The target is an imelysin-like domain-containing protein from Actinomycetes: MSIELVANVGKLKDVVAGLQYKPEDLANGASDLIEEVQNTKITGEEEAFSHIDLVDFSGNVEGAQQAYASLRPGLEKIDANLVNQIDQQFRAVLTVLDGYRDPSALGGYRTYTPALQASDAPKLTAVIQPLHQSLSTVAQKVVSPN

The starting design is a 64-residue minibinder: MDELLEELLEAFLEFVETGDEEAKKKFEKLFRKLKRKYRGNPEESKALNFIKAVAYAFARKKRR

Structure prediction before any mutation:
Amino acid sequence: MSIELVANVGKLKDVVAGLQYKPEDLANGASDLIEEVQNTKITGEEEAFSHIDLVDFSGNVEGAQQAYASLRPGLEKIDANLVNQIDQQFRAVLTVLDGYRDPSALGGYRTYTPALQASDAPKLTAVIQPLHQSLSTVAQKVVSPN
Amino acid sequence: MDELLEELLEAFLEFVETGDEEAKKKFEKLFRKLKRKYRGNPEESKALNFIKAVAYAFARKKRR
């Protein structure tokens, strides 16, 4: 089935759509992407934050944002206040990330050195944690439309 | 067909099917390369962002 694995970028969404994902899958994916960023910094069991650079941080946020964008119209009808909150939380995260852009660096972000981690990890945690908490509640709202 | 895109799709399927950390790292490495390659291409970038979210959702179902 090599043909199903061979697709241009424009066909990537068609392959993924064939997996028959549900709205709660997108919500869980968005939450998990943000959780990975958050958790790698806090626990010794997940050392990924010391290995994750700001390019990966940005990729996780952008992935979560894209999944959320797909859910947002329906979620707004269910809980407009949550949508406003998530919108604001994404803006806050992206604003903080913009402060780390470096056009001369590979991937466009400053290297996440141990010194930068020591100085800035609290700020990164503070801005990402509310977004994770809000996204973690989305799956149950889209599964149970009551 | 872009060779990097083929590698990404293979890594995506492996990560989705196994949930393995090594498969995740391979997927993320290829994802970074393609994001750089398609930086000026908004629709391709959106497709890549979307596939990452799906990969994590499905790999979640495989985690122990």

The site is mostly helical. The target offers a hydrophobic stretch (Val9, Leu12, Val16, Leu19, Tyr21, Leu26) and an acidic region (Asp25, Asp32, Glu36, Asp56, Glu62), which the binder meets chiefly through helix 3. All structures and binding outcomes here are computed predictions, not measurements. Each round mutates the best binder so far, called the template.

## Round 1

What do p.Ala57Gly and p.Phe58Thr do to binding?

They are predicted to improve it and are carried forward. In helix 3, Gly57 only grazes target Asp25, while Thr58 keeps that partner but loses target Leu19 and Tyr21. These losses do not explain the gain, though a new salt bridge from binder Lys61 to target Asp32 may contribute.

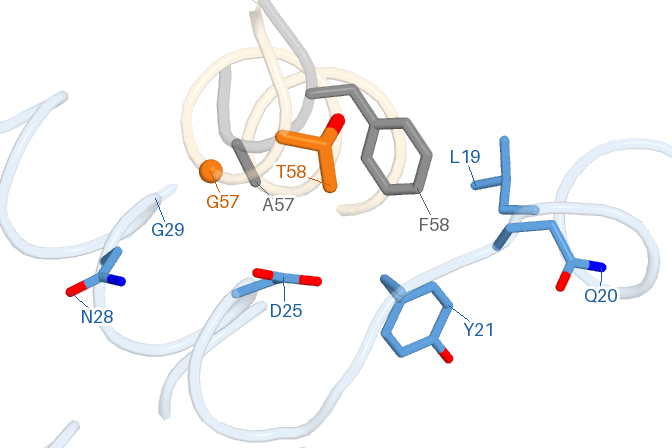
The mutations p.Phe58Thr and p.Ala57Gly near target Leu19, Tyr21 and Asp25, with old side chains gray, new ones orange and target residues blue. In every panel, a dashed line is a polar contact in that particular model; only those that persist from model to model count as bonds in the text.

## Round 2

How does the template respond to p.Glu28His, p.Arg36Ile and p.Arg39His?

Computed binding goes down. His28 removes a like-charge pairing with target Glu36, but Ile36 and His39 let go of the target's Leu106–Gly107 loop. The binder also shifts, and its Lys35 loses a salt bridge to target Glu62.

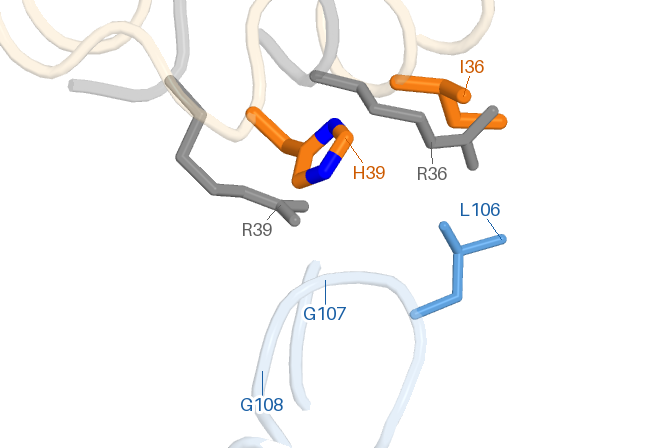
The mutations p.Arg39His and p.Arg36Ile beside target Leu106 and Gly107.

## Round 3

What follows from p.Leu8Phe, p.Arg39Glu and p.Thr58Leu?

This design is predicted to bind far more tightly and becomes the template. Phe8 in helix 1 reaches target Leu12, where leucine had no steady partner, and Leu58 recovers target Leu19 and Tyr21. Glu39 only brushes the target loop. Better hydrophobic coverage is a plausible cause, although the binder also repositions and no mutation is tested alone.

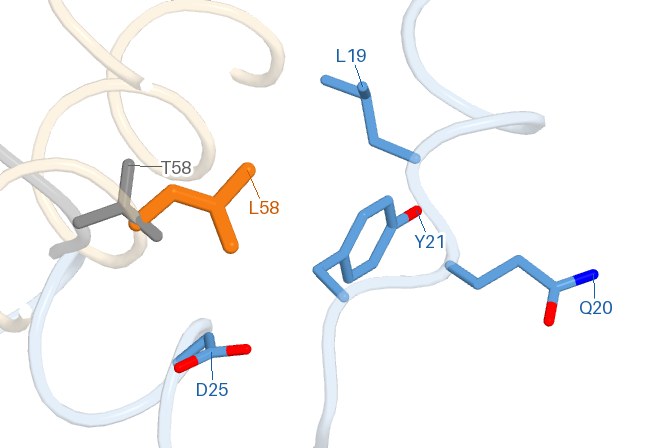
The mutation p.Thr58Leu with target Leu19, Tyr21 and Asp25.

## Round 4

What is the effect of p.Arg36Lys, p.Glu39Lys and p.Glu44Lys?

The result is a much poorer predicted binder. Lys36 has no lasting partner, Lys39 meets target Leu106, and Lys44 retains target Val9 but loses Val6. These modest changes hardly explain the drop, so the charge reversals may matter.

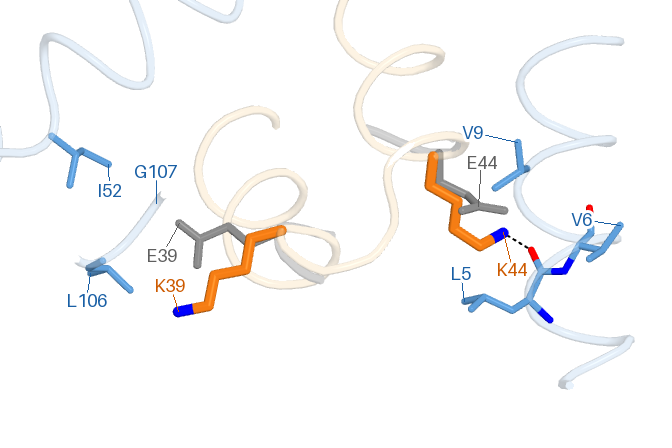
The mutations p.Glu44Lys and p.Glu39Lys near target Val6, Val9 and Leu106.

## Round 5

How do p.Phe8Arg and p.Glu44Tyr fare?

Computed binding falls sharply. Arg8 gives up the ring's contact with target Leu12, and Tyr44 touches target Val9 but no longer Val6. A charged side chain probably suits that leucine poorly, though either mutation could be responsible.

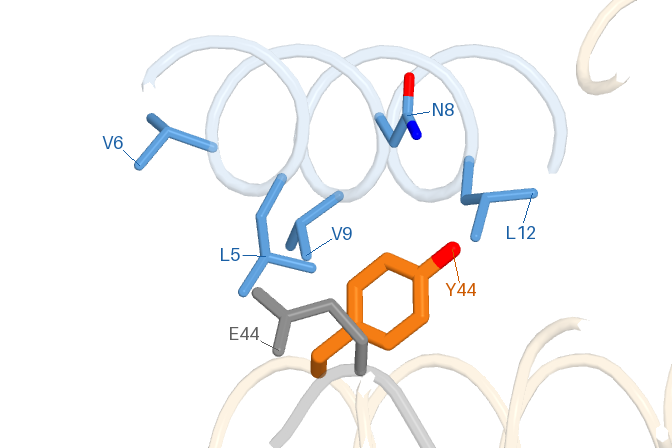
The mutation p.Glu44Tyr beside target Val6 and Val9.

## Round 6

What happens with p.Glu28Asp, p.Tyr56Met and p.Arg60His?

Computed binding goes up, and all three enter the template. Met56 lies against target Asp32 and Leu33, without tyrosine's hydrogen bond to target Glu36. His60 replaces a salt bridge to target Asp32 with a hydrogen bond and close packing, while Asp28 remains near target Glu36. The smaller helix 3 side chains may fit more snugly, but the credit cannot be divided.

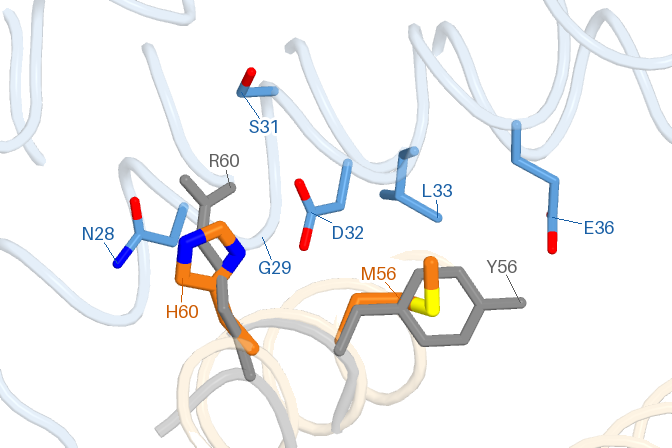
The mutations p.Tyr56Met and p.Arg60His with target Asn28, Asp32, Leu33 and Glu36.

## Round 7

Do p.Glu44Ser, p.Asn49Ala and p.Met56Tyr help or hurt?

They are predicted to impair binding. Ser44 largely withdraws from target Val6 and Val9, and Ala49 cannot make asparagine's hydrogen bond to target Glu62. Tyr56 keeps methionine's partners, but the binder moves and its Phe8 leaves target Leu12.

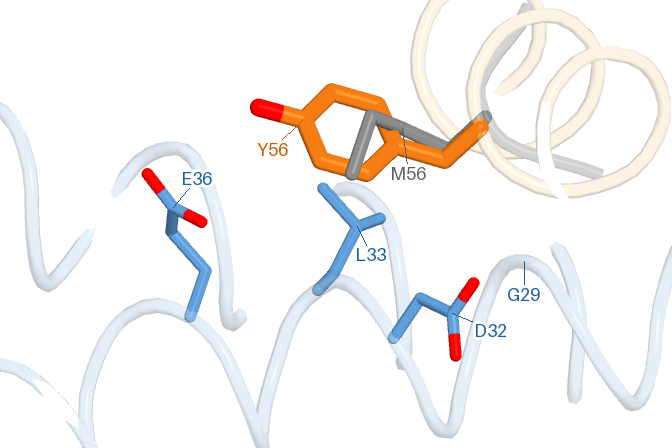
The mutation p.Met56Tyr near target Asp32, Leu33 and Glu36.

## Round 8

Where do p.Leu5Phe, p.Phe8Arg and p.Lys46Ala lead?

The design is predicted to bind far more weakly. Phe5 adds target Lys11, but Arg8 merely skims target Leu12. Ala46 loses target Glu62 and a backbone hydrogen bond to target Gln66. This second large drop with Arg8 casts suspicion on it without isolating it.

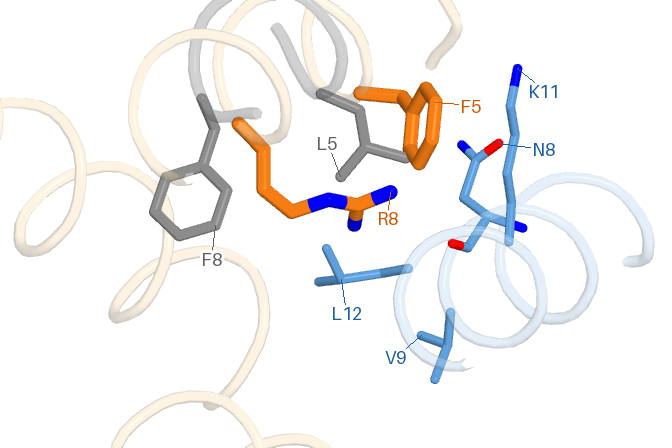
The mutations p.Leu5Phe and p.Phe8Arg beside target Asn8, Lys11 and Leu12.

## Round 9

What comes of p.Arg36Lys, p.Glu39Asn and p.Asn49Asp?

They make a poorer predicted binder. Binder Asn49 hydrogen-bonds to target Glu62, whereas Asp49 sets a negative charge beside it, probably causing repulsion. Lys36 and Asn39 also lose touch with target Leu106.

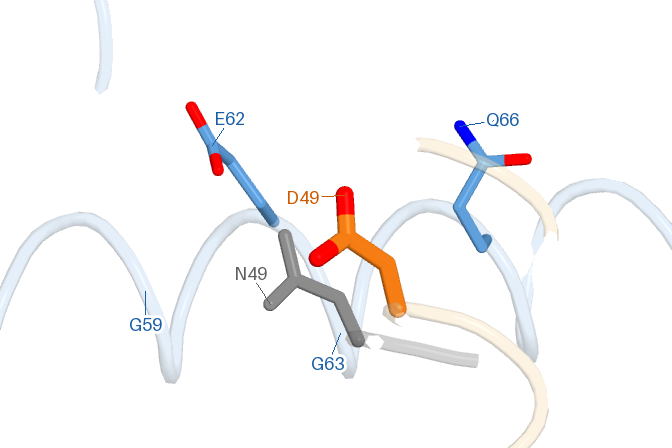
The mutation p.Asn49Asp with target Gly59, Glu62 and Gln66.

## Round 10

How do p.Arg36Lys, p.Ala53Arg and p.Val54Leu affect the design?

Computed binding drops steeply. The binder cannot be placed reliably, so its new contacts are unknown. In the template, Ala53 faces target Gly29, Leu33, Gly63 and Ala67, and Val54 rests against target Val16 and Tyr21. A long, charged arginine may be hard to bury there.

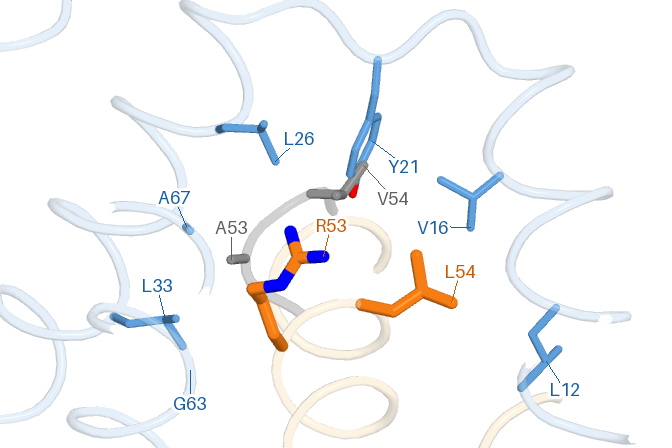
The mutations p.Ala53Arg and p.Val54Leu with target Val16, Tyr21, Leu33 and Ala67.

## Round 11

What changes with p.Glu39Asn and p.Lys52Asn?

The pair is predicted to impair binding. Binder Lys52 lies along target Leu33, forms a salt bridge with target Glu36 and hydrogen-bonds to target Asn60. Short, neutral Asn52 keeps only a faint touch on the leucine. Asn39 also loses target Leu106, and the binder shifts.

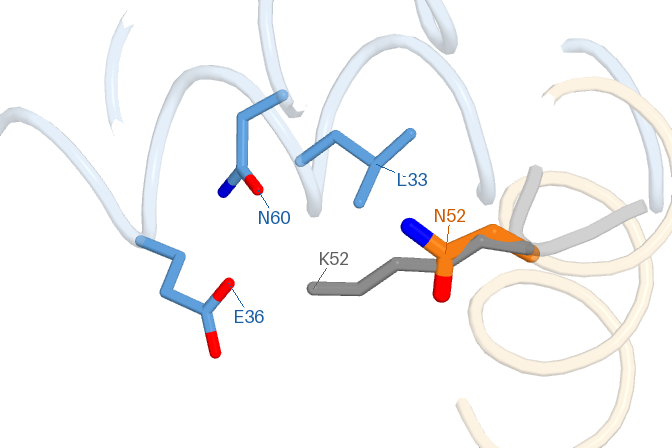
The mutation p.Lys52Asn near target Leu33, Glu36 and Asn60.

## Round 12

How does a design with p.Tyr38Phe, p.Asn41Glu and p.Phe50Tyr compare?

Predicted binding is about the same, and the template stays. Phe38 loses a hydrogen bond to the backbone of target Leu5 but, like Glu41, reaches target Met1. Tyr50 gains a hydrogen bond to target Tyr21 while losing target Ala67. Gains and losses may cancel.

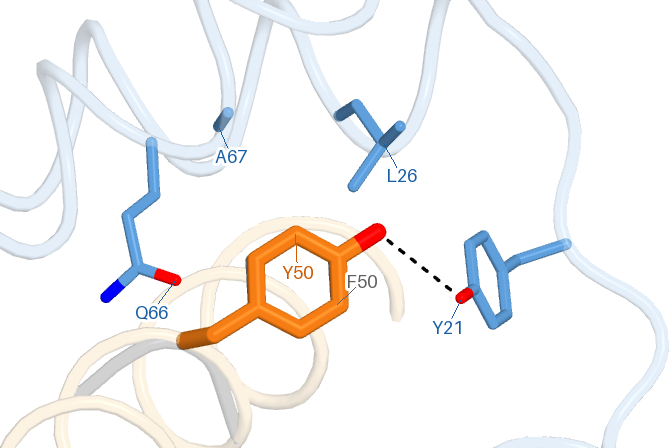
The mutation p.Phe50Tyr among target Tyr21, Leu26, Gln66 and Ala67.

## Round 13

What do p.Phe8Gln, p.Glu44Tyr and p.Ala53Tyr bring?

Computed binding goes down. Gln8 still meets target Leu12, though with a polar group, and Tyr44 loses target Val6. Tyr53 reaches target Leu26, Gln66 and Ala67 while binder Phe50 loses target Leu26, suggesting that the rings compete for space.

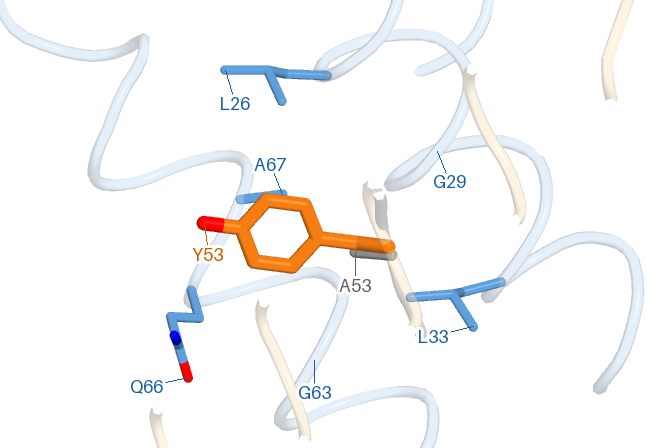
The mutation p.Ala53Tyr beside target Leu26, Gln66 and Ala67.

## Round 14

What results from p.Asp2Glu, p.Tyr38Arg and p.Lys52Phe?

This variant is predicted to bind more weakly. Glu2 picks up target Ala7, but Arg38 loses tyrosine's hold on target Leu5. Phe52 stays against target Leu33 yet cannot make lysine's polar bonds to target Glu36 and Asn60, so bulk alone seems insufficient.

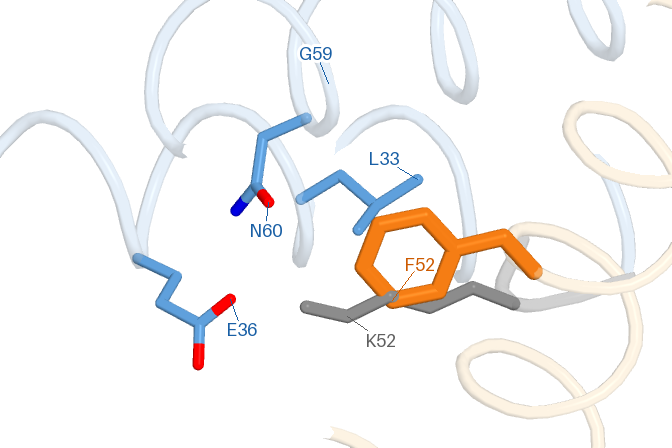
The mutation p.Lys52Phe with target Leu33, Glu36 and Asn60.

## Round 15

How do p.Arg36Lys, p.Glu39His and p.Glu44Leu turn out?

They yield a poorer predicted binder. Leu44 exchanges target Val6 for Leu12, while Lys36 and His39 part from target Leu106. Every replacement of binder Glu44 so far loses target Val6, which may matter, though each comes with other mutations.

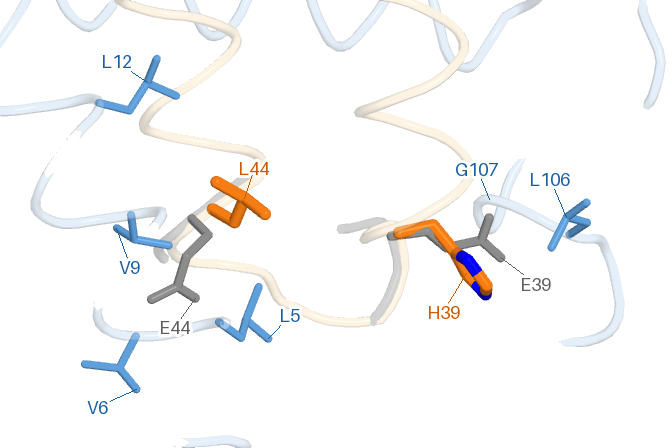
The mutations p.Glu44Leu and p.Glu39His near target Val6, Val9, Leu12 and Leu106.

## Round 16

What is the outcome of p.Phe12Met, p.Lys37Glu and p.Val54Trp?

Computed binding declines. Met12 largely surrenders the ring's contacts with target Val16 and Leu19, and Glu37, like lysine, only grazes target Leu5. Trp54 adds target Leu26, but binder Phe50 loses target Tyr21, possibly through crowding.

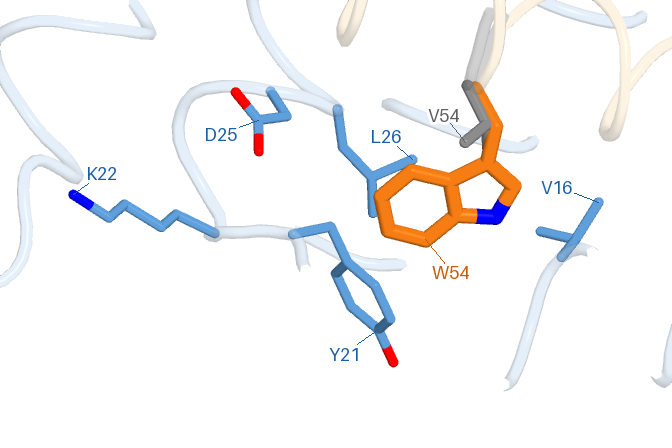
The mutation p.Val54Trp beside target Val16, Tyr21 and Leu26.

## What the target wants

The best design comes from round 6: MDELLEEFLEAFLEFVETGDEEAKKKFDKLFRKLKRKYEGNPEESKALNFIKAVAMGLAHKKRR

It carries p.Leu8Phe, p.Glu28Asp, p.Arg39Glu, p.Tyr56Met, p.Ala57Gly, p.Phe58Leu and p.Arg60His. Its interface is modelled with confidence, and it is predicted to bind far more tightly than the starting design.

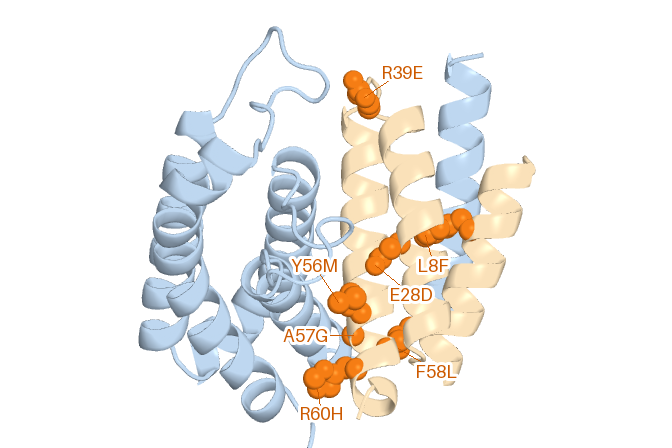
The final complex, with the target pale blue, the binder pale orange and side chains that differ from the start as orange spheres.

Because mutations come in groups, preferences at single positions are inferences. The predictions favor hydrophobic binder residues over the target's nonpolar stretch: Phe8 and Phe12 from helix 1, and Phe50, Ile51, Val54 and Leu58 from helix 3. At the acidic region, they favor binder Lys52 for target Glu36, hydrogen-bonding Asn49 and His60 for target Glu62 and Asp32, and Met56 against target Leu33. Binder Tyr38, Glu39 and Glu44 hold the edge, and either phenylalanine or tyrosine appears acceptable at positions 38 and 50.

In the binder, the predictions argue against arginine at position 8, an acid at 49, losing the lysine at 52, and bulky side chains at 53 and 54.